# Shaping a minibinder for an archaeal DUF424 protein

The target, a DUF424 domain-containing protein from Archaea: MICARIISSDAGSILAACDKELLGKTFSEGDISLTVDENFYGNEEVDAETFKEMLKSSGIANLVGENCVSIAIELGLVTEKTVLKIEGIPHAQILNL

The starting binder, 92 residues long: MLYKPSEKLLKAIKKLSEEDKAFYFDFFEKEKSIREEREFRRMLRIVRKILEIEGISERKIKAVISYLKIMREYQGQQAIHDVAQLLDSVLQ

Structure prediction before any mutation:
């Protein structure tokens, strides 16, 4: 289950998406913390096919969680080399322009 | 730093002036001081310089800058810690 939100910007749309179970949680490791803020990621659930369409149509994506990130890797939009893990939680930032 | 910058990114950083290079690395270690708008704007200029060195289009550079401004609005210090990851995503 994936929560997803589109944020409009001057340079195009930003897809903010996370695995639903992570919403509202904070993960910390070293000097870095990741808060899965509902104000950024939203609370609207989408299915995997809708999420894939949103990924393909968005110029920038910010993804948190194994489900979100694994789908983006499967689509070839990001590689493991640029995935950051915080407490084992994958986080990816994708520029698809 | 949890994210280890790629060799490509490190090479681009080495092409910066000594002053800009020092600011880039201090920026990540001075997270308490990043609250000032002037320091954030200087970081954005350095990000632009890195992307220009690597031949990234103006359209993509503007998208990265706009995204970082939005990330600062929503996630504050986290946006600062994620810059190397974002730059590697752009450079690959």
């Amino acid at each position: 289950m994936i929560c997803a939100r589109i944020i409009s910007s001057d340079a195009g749309s930003i897809l903010a998406a996370c695995d639903k179970e992570l919403l509202g949680k904070t993960f910390s490791e070293g000097d870095i913390s990741l808060t899965v803020d509902e104000n950024f990621y939203g609370n609207e659930e989408v299915d995997a096919e809708t999420f894939k369409e949103m990924l393909k149509s968005s110029g920038i994506a910010n993804l948190v969680g194994e489900n979100c990130v694994s789908i983006a890797i499967e689509l070839g939009l990001v590689t493991e080399k640029t995935v950051l893990k915080i407490e084992g939680i994958p986080h990816a930032q994708i520029l698809n322009l | 730093m949890l994210y280890k910058p790629s060799e490509k990114l490190l090479k681009a950083i080495k092409k910066l002036s000594e002053e800009d290079k020092a600011f880039y690395f201090d920026f990540f270690e001075k997270e308490k001081s990043i609250r000032e708008e002037r320091e954030f704007r200087r970081m954005l200029r350095i990000v632009r310089k890195i992307l220009e060195i690597e031949g990234i289009s103006e359209r993509k550079i503007k998208a990265v800058i706009s995204y970082l401004k939005i990330m600062r609005e929503y996630q504050g210090q986290q946006a600062i810690h994620d810059v190397a990851q974002l730059l590697d995503s752009v450079l690959q």

The site lies largely on the target's strands, where Ile14, Ile32, Ile60, Leu84 and Leu95 offer nonpolar surface beside polar Asn62 and Gln93. Phe40 sits on a helix, and loops form the rim. The binder meets this surface mainly with its N-terminus and helices 4 and 5.

Every structure here is predicted, and every verdict on binding comes from scoring those structures, with nothing measured. Each trial mutates the template, the best binder so far, and is compared with it.

## The N-terminus and the target's strands

Trial 1. Binder Leu2 rests on target Glu29, Ile32 and Leu84, while Gln85, in helix 5, hydrogen-bonds to target Gln93 and the backbones of Thr82 and His91. What do p.Leu2Phe and p.Gln85Asn do?

Prediction: computed binding holds steady, and the template stays. Phe2 touches only target Ile32. Asn85 loses the His91 bond but keeps the others and meets target Leu84, so a shorter amide seems adequate.

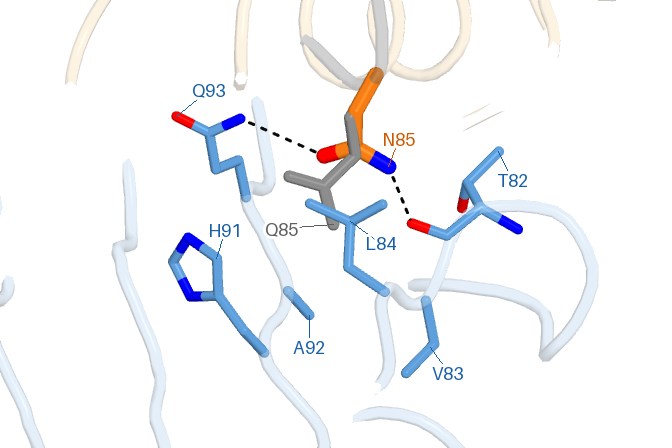
Binder p.Gln85Asn near target Thr82, His91 and Gln93, with the old side chain gray, the new one orange and target residues blue. Only one of the repeated predictions is pictured each time, with dashes for its possible hydrogen bonds; some don't hold up in repeat predictions, and the text doesn't count them.

Trial 2. Tyr67, in helix 4, lies against target Ile14, Ile60 and Gln93 and hydrogen-bonds to Asn62 and Gln93. How does p.Tyr67Leu fare alongside p.Leu2Arg at the N-terminus?

Prediction: computed binding goes down sharply, and both are dropped. Arg2 finds no stable partner. Leu67 still covers the isoleucines but has no hydroxyl for the polar pair. Either loss could be responsible.

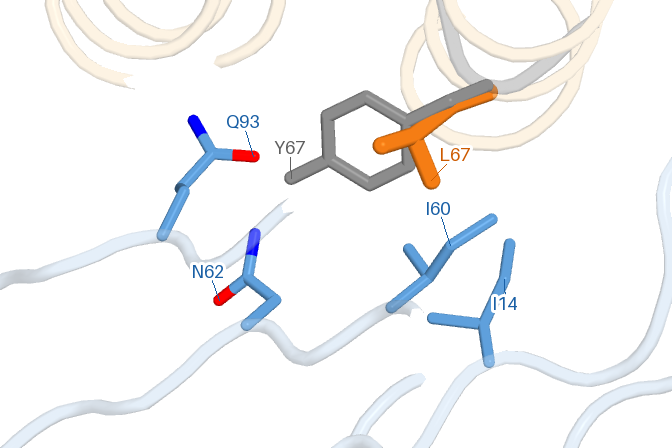
Binder p.Tyr67Leu with target Ile14, Ile60, Asn62 and Gln93.

Trial 3. Binder Glu29, in helix 2, makes no lasting target contact, and Ser89, in helix 5, bonds to the backbone of target Gln93. What follows from p.Glu29Asp and p.Ser89Val?

Prediction: up goes computed binding, and both enter the template. Asp29 stays off the interface, while Val89 nestles against target Thr82, Gln93 and Ile94. That packing plausibly outweighs the lost hydrogen bond, though its effect is not isolated.

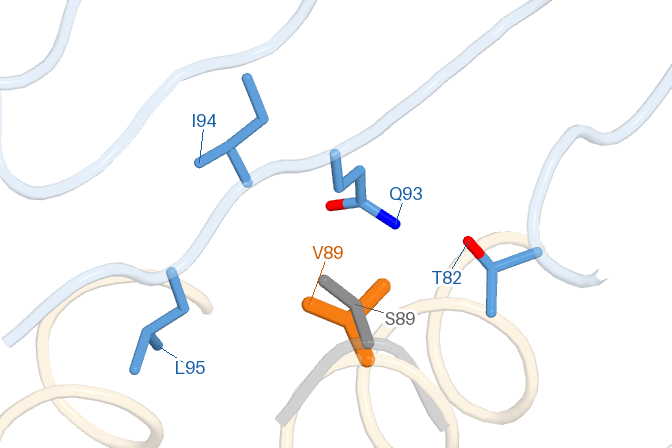
Binder p.Ser89Val among target Thr82, Gln93 and Ile94.

## Around target Thr82 and Leu95

Trial 4. Binder Val64, in helix 4, grazes target Leu95, and Asp88, in helix 5, grazes target Thr82. What happens with p.Val64Phe and p.Asp88Gln?

Prediction: computed binding goes down, so neither is kept. Phe64 settles on target Leu95 and Gln88 remains peripheral, but binder Ile70, Tyr74 and Gln75 lose contacts. The bulky ring may nudge helix 4 out of place.

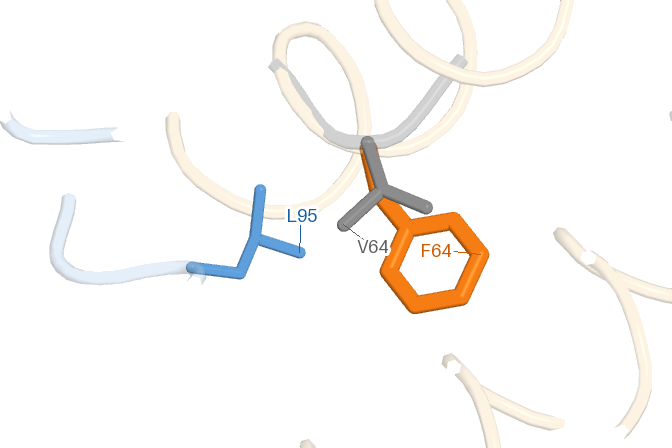
Binder p.Val64Phe beside target Leu95.

Trial 5. Binder Lys30, in helix 2, just reaches target Asp31, and the terminal Gln92 brushes target Thr79 and Thr82. Do p.Lys30Arg and p.Gln92Ile change anything?

Prediction: there is no real shift in computed binding, and the template stands. Both replacements remain at the fringe, where they probably bury too little surface to matter.

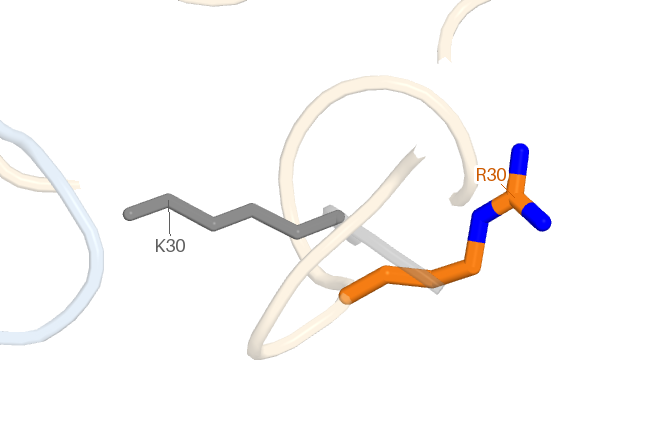
Binder p.Lys30Arg, with the old binder laid onto the new pose and no target residue close enough to draw.

Trial 6. Binder Tyr3 leans on target Thr82. Asp82, in helix 5, bonds to target His91 and touches Gln93, also bonding to it through its own backbone. What about p.Tyr3Trp with p.Asp82Ser?

Prediction: computed binding stays level, and neither is adopted. Trp3 covers target Thr82 and Leu84, while Ser82 retains only the backbone bond. The acid may be dispensable, or the larger ring may compensate.

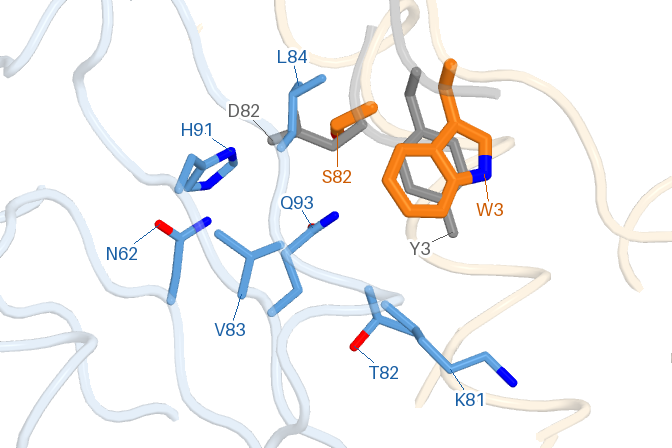
Binder p.Tyr3Trp and p.Asp82Ser near target Thr82, Leu84, His91 and Gln93.

## Helices 4 and 5 and the loop between them

Trial 7. Binder Tyr67 bonds to target Asn62 and Gln93, and Gln75, further along helix 4, touches target Phe40 and bonds to Tyr41. Where do p.Tyr67Phe and p.Gln75Met lead?

Prediction: computed binding goes down, leaving the template as it is. Phe67 sits on target Ile14, Ile60 and Asn62, and Met75 on Phe40. Both give up their hydrogen bonds, which suggests that packing alone is not enough here.

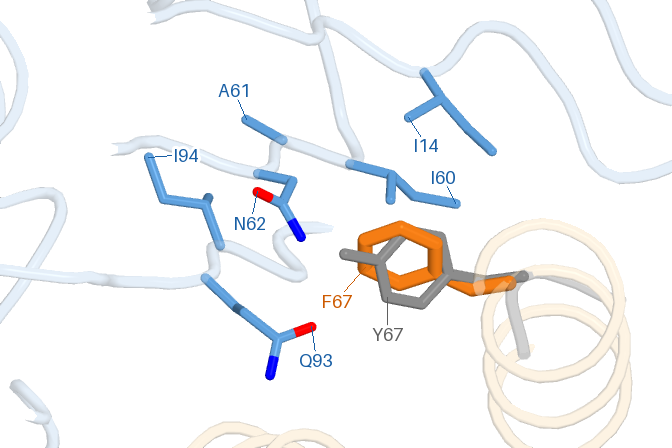
Binder p.Tyr67Phe with target Ile14, Ile60, Asn62 and Gln93.

Trial 8. In helix 5, Leu86 rests on target Gln93 and Asp88 skims target Thr82. What comes of p.Leu86His and p.Asp88Tyr?

Prediction: computed binding goes down a long way, and both are discarded. His86 bonds to the target's Gln93 backbone and touches Leu95, while Tyr88 has no stable contact. The whole binder shifts, loosening its N-terminus, perhaps to accommodate the new rings.

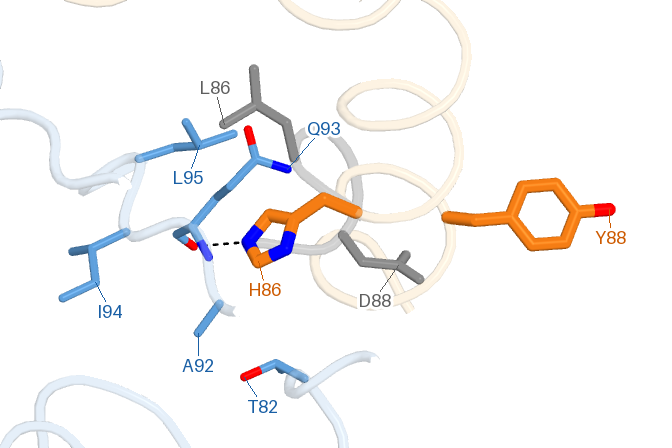
Binder p.Leu86His and p.Asp88Tyr near target Thr82, Gln93 and Leu95.

Trial 9. Binder Ile70 touches target Ser9 and Ile14, one turn from where Tyr67 covers target Ile14 and Ile60. What is the effect of p.Tyr67Gln plus p.Ile70Tyr?

Prediction: down goes computed binding, and the pair is set aside. Gln67 only skims the old partners, and Tyr70 reaches toward target Ile7 and Phe40. A ring at position 70 apparently cannot stand in for the one at 67.

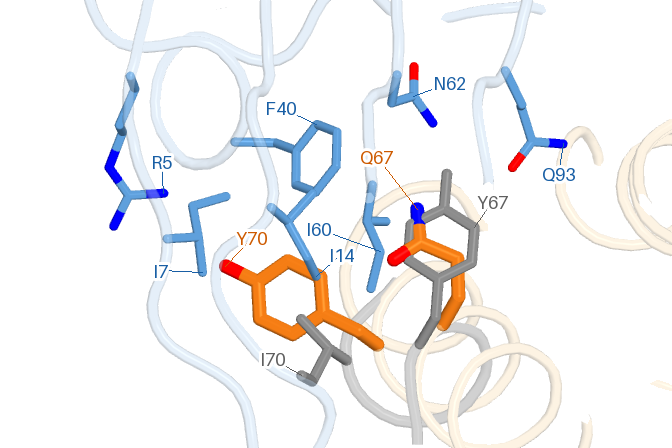
Binder p.Tyr67Gln and p.Ile70Tyr with target Ile7, Ile14, Phe40 and Ile60.

Trial 10. Binder Ile70 contacts target Ser9 and Ile14, while Ala79, in the loop before helix 5, has no steady partner. How do p.Ile70Thr and p.Ala79Pro fare?

Prediction: computed binding goes up, and the template takes both. Thr70 keeps target Ile14, Pro79 gains Ile32, and binder Ser66 now meets target Ala11. Proline may stiffen the loop while adding nonpolar contact, though threonine could share the credit.

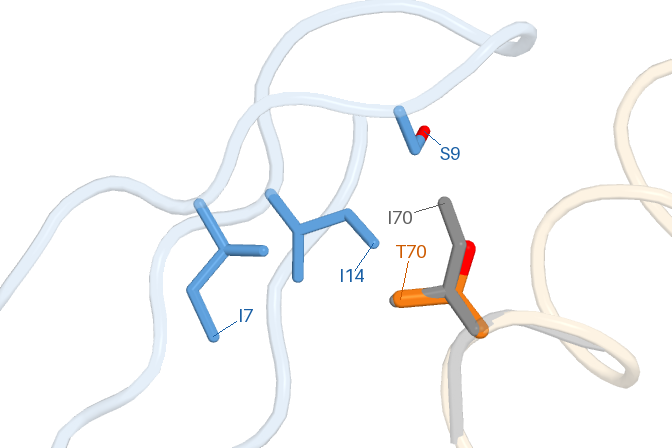
Binder p.Ile70Thr beside target Ile7, Ser9 and Ile14.

Trial 11. Binder Pro79 now sits on target Ile32, and Gln92 brushes target Thr79 and Thr82. What do p.Pro79Ala and p.Gln92Val do?

Prediction: computed binding goes down steeply, so neither stays. Both new residues lack stable contacts, and binder Gln77 loses its bond to target Ser33. Since isoleucine at position 92 was tolerated earlier, losing proline is the likelier cause.

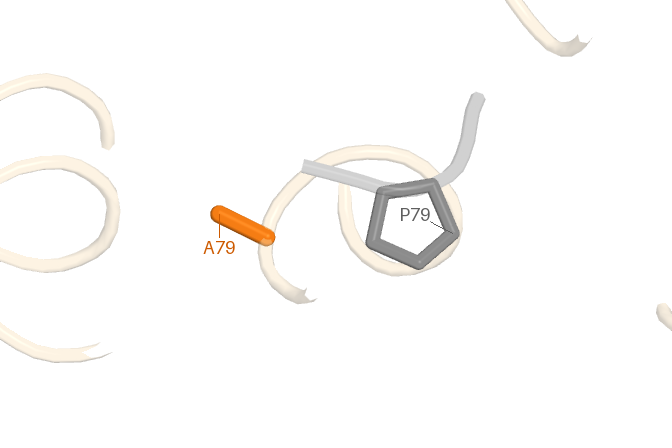
Binder p.Pro79Ala, with the old binder laid onto the new pose and no target residue near enough to show.

## Target Ala11, Ile32 and their neighbors

Trial 12. Binder Leu2 touches target Glu29, Ile32 and Ile86. Ser66, in helix 4, rests on target Ala11 and bonds to its backbone. What happens with p.Leu2Met and p.Ser66Asp?

Prediction: computed binding is about the same, and the template is retained. Met2 adds target Leu84 and a backbone bond to Lys85, while Asp66 lands near the like-charged target Asp10. Gain and repulsion may cancel.

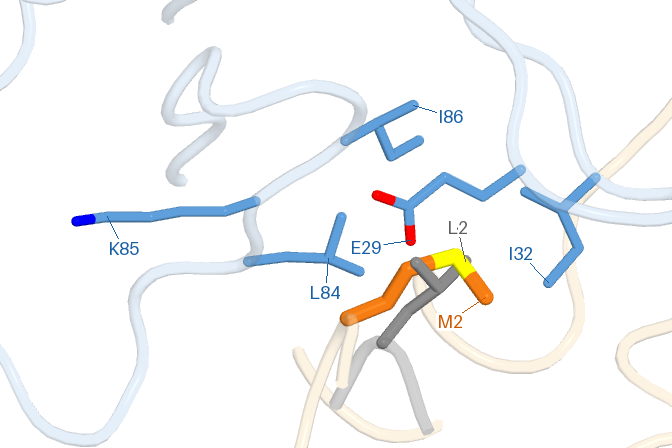
Binder p.Leu2Met with target Glu29, Ile32, Leu84, Lys85 and Ile86.

Trial 13. Binder Tyr67 spans target Ile14, Ile60, Asn62 and Gln93, and Pro79 contacts target Ile32. How does p.Tyr67Glu combine with p.Pro79Ala?

Prediction: computed binding goes down heavily, and neither is carried forward. Glu67 lies against the isoleucines without tyrosine's hydrogen bonds, and Ala79 again loses target Ile32. Burying a charge is probably costly, but the missing proline could also explain the drop.

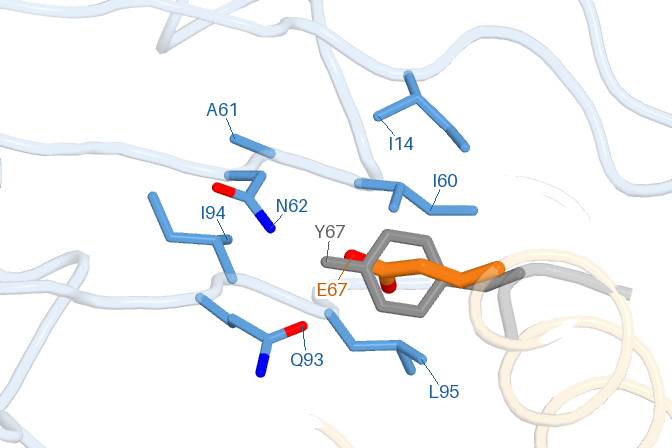
Binder p.Tyr67Glu among target Ile14, Ile60, Asn62 and Gln93.

Trial 14. Binder Tyr3 covers target Thr82 and Leu84, and Ser66 bonds to target Ala11. What follows from p.Tyr3Asn and p.Ser66Lys?

Prediction: computed binding goes down, and both are left behind. Asn3 trades packing for bonds to the backbones of target Lys81 and Val83. Lys66 touches target Ser9 and Ala11 without serine's bond. The new bonds may not repay the lost aromatic cover.

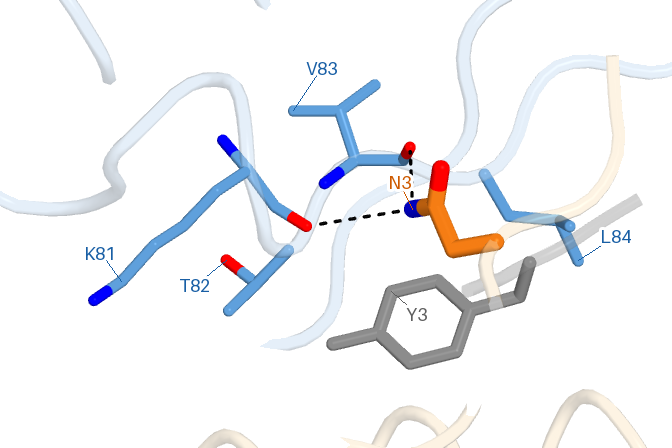
Binder p.Tyr3Asn near target Lys81, Thr82, Val83 and Leu84.

## From target Leu84 to the outer edges

Trial 15. Binder Leu2 lies on target Glu29, Ile32 and Ile86, and Asp82 bonds through its backbone to target Gln93. What do p.Leu2Pro and p.Asp82Val bring?

Prediction: computed binding goes up, and both join the template. Pro2 contacts target Ile32, Leu84 and Ile86 and pairs backbones with Lys85. Val82 keeps its backbone bond and also meets target Leu84. Together they probably shield that leucine better from water.

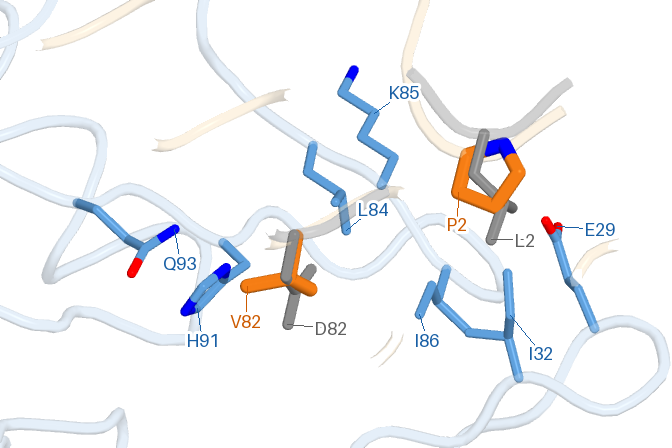
Binder p.Leu2Pro and p.Asp82Val around target Ile32, Leu84, Lys85, Ile86 and Gln93.

Trial 16. In helix 4, Ala63 touches target Leu97 and Ser66 touches target Ala11. Do p.Ala63Lys and p.Ser66Ala make a difference?

Prediction: computed binding hardly moves, so the template carries on. Lys63 adds target Ala11, Ile60 and a bond to the Asn96 backbone, while Ala66 adds target Asp10. Binder Tyr67 and Val89 each lose some packing, possibly offsetting those gains.

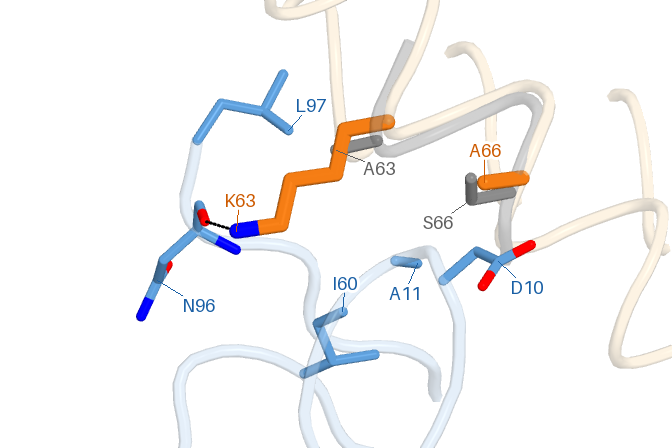
Binder p.Ala63Lys and p.Ser66Ala with target Asp10, Ala11, Ile60, Asn96 and Leu97.

Trial 17. Binder Glu31, in a loop, rests on target Ile32 and pairs backbones with it. Gln85 bonds to target Thr82, His91 and Gln93. What about p.Glu31Lys with p.Gln85Asp?

Prediction: computed binding goes down, and neither is taken up. Lys31 loses contact, Asp85 keeps only the bond to target Gln93, and the binder's N-terminus loosens. Unlike an amide, a charged aspartate cannot donate hydrogen bonds to backbone carbonyls, which may contribute.

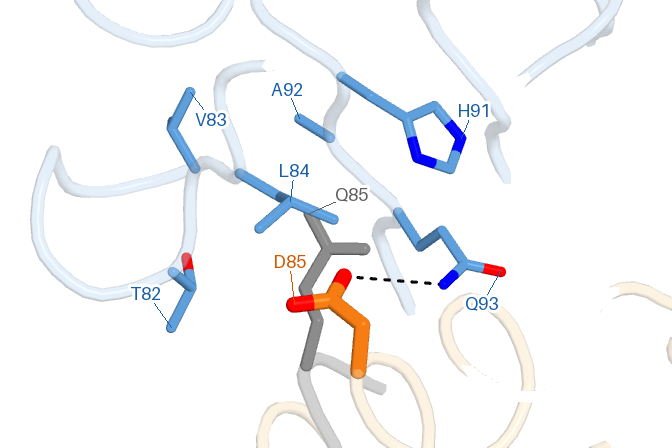
Binder p.Gln85Asp near target Thr82, His91 and Gln93.

Trial 18. Binder Met71, in helix 4, leans on target Phe40, and Leu86 on target Gln93. How do p.Met71Val and p.Leu86Ala fare?

Prediction: little changes in computed binding, and the template stays. Val71 still reaches target Phe40, while Ala86 only grazes Gln93 and Leu95. Binder Val89 and Val90 pick up target Leu95, perhaps making up the difference.

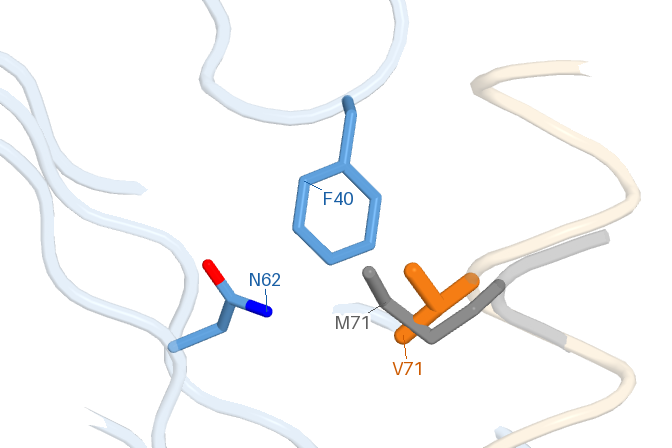
Binder p.Met71Val beside target Phe40 and Asn62.

Trial 19. Binder Pro2 sits on target Ile32, Leu84 and Ile86, and Glu31 on target Ile32. What results from p.Pro2Glu and p.Glu31Leu?

Prediction: computed binding remains much the same, and neither is kept. Glu2 leaves the nonpolar patch but retains the backbone bond to target Lys85. Leu31 lies along target Gly30 and Ile32, and binder Met1 moves onto target Ile32 and Leu84, apparently filling the vacancy.

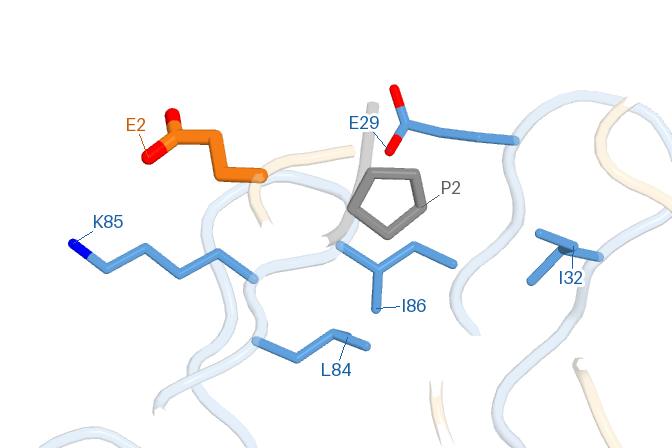
Binder p.Pro2Glu with target Ile32, Leu84, Lys85 and Ile86.

## The whole interface

The best design overall is the template from trial 15: MPYKPSEKLLKAIKKLSEEDKAFYFDFFDKEKSIREEREFRRMLRIVRKILEIEGISERKIKAVISYLKTMREYQGQQPIHVVAQLLDVVLQ

It carries p.Leu2Pro, p.Glu29Asp, p.Ile70Thr, p.Ala79Pro, p.Asp82Val and p.Ser89Val. Its computed binding is far above that of the starting binder, and its interface is predicted with confidence.

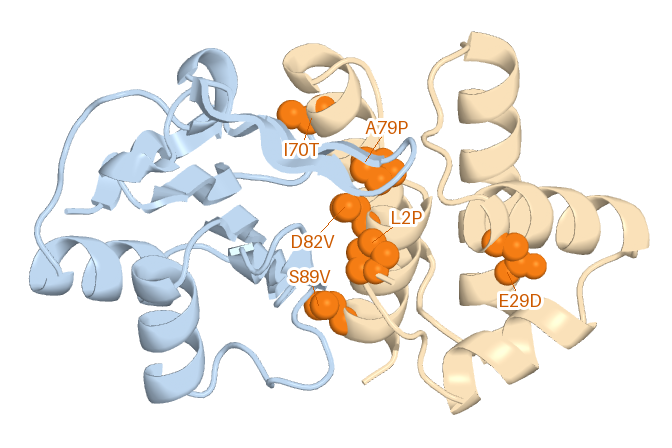
The final complex, with the target pale blue, the binder pale orange and side chains that differ from the start as orange spheres.

Mutations always come in pairs here, so lessons about single positions are inferences. At the center, the predictions favor tyrosine at binder position 67, with its ring on target Ile14 and Ile60 and its hydroxyl serving Asn62 and Gln93. They also favor an amide at 85, bonding to the target's Thr82 backbone and Gln93.

Around that core, the models prefer nonpolar cover: proline at binder position 79 on target Ile32, valine at 82 on Leu84, valine at 89 on Ile94, and an aromatic ring at 3 on Thr82. Proline suits position 2, although that spot accepts several side chains. Threonine suffices at binder position 70, while 63 and 71 look tolerant.

The predictions argue against replacing binder Tyr67 or Pro79, putting an acid at 85, or adding rings at 64, 70, 86 and 88. Above all, they favor compact side chains that cover the target's nonpolar patches while preserving the central hydrogen bonds.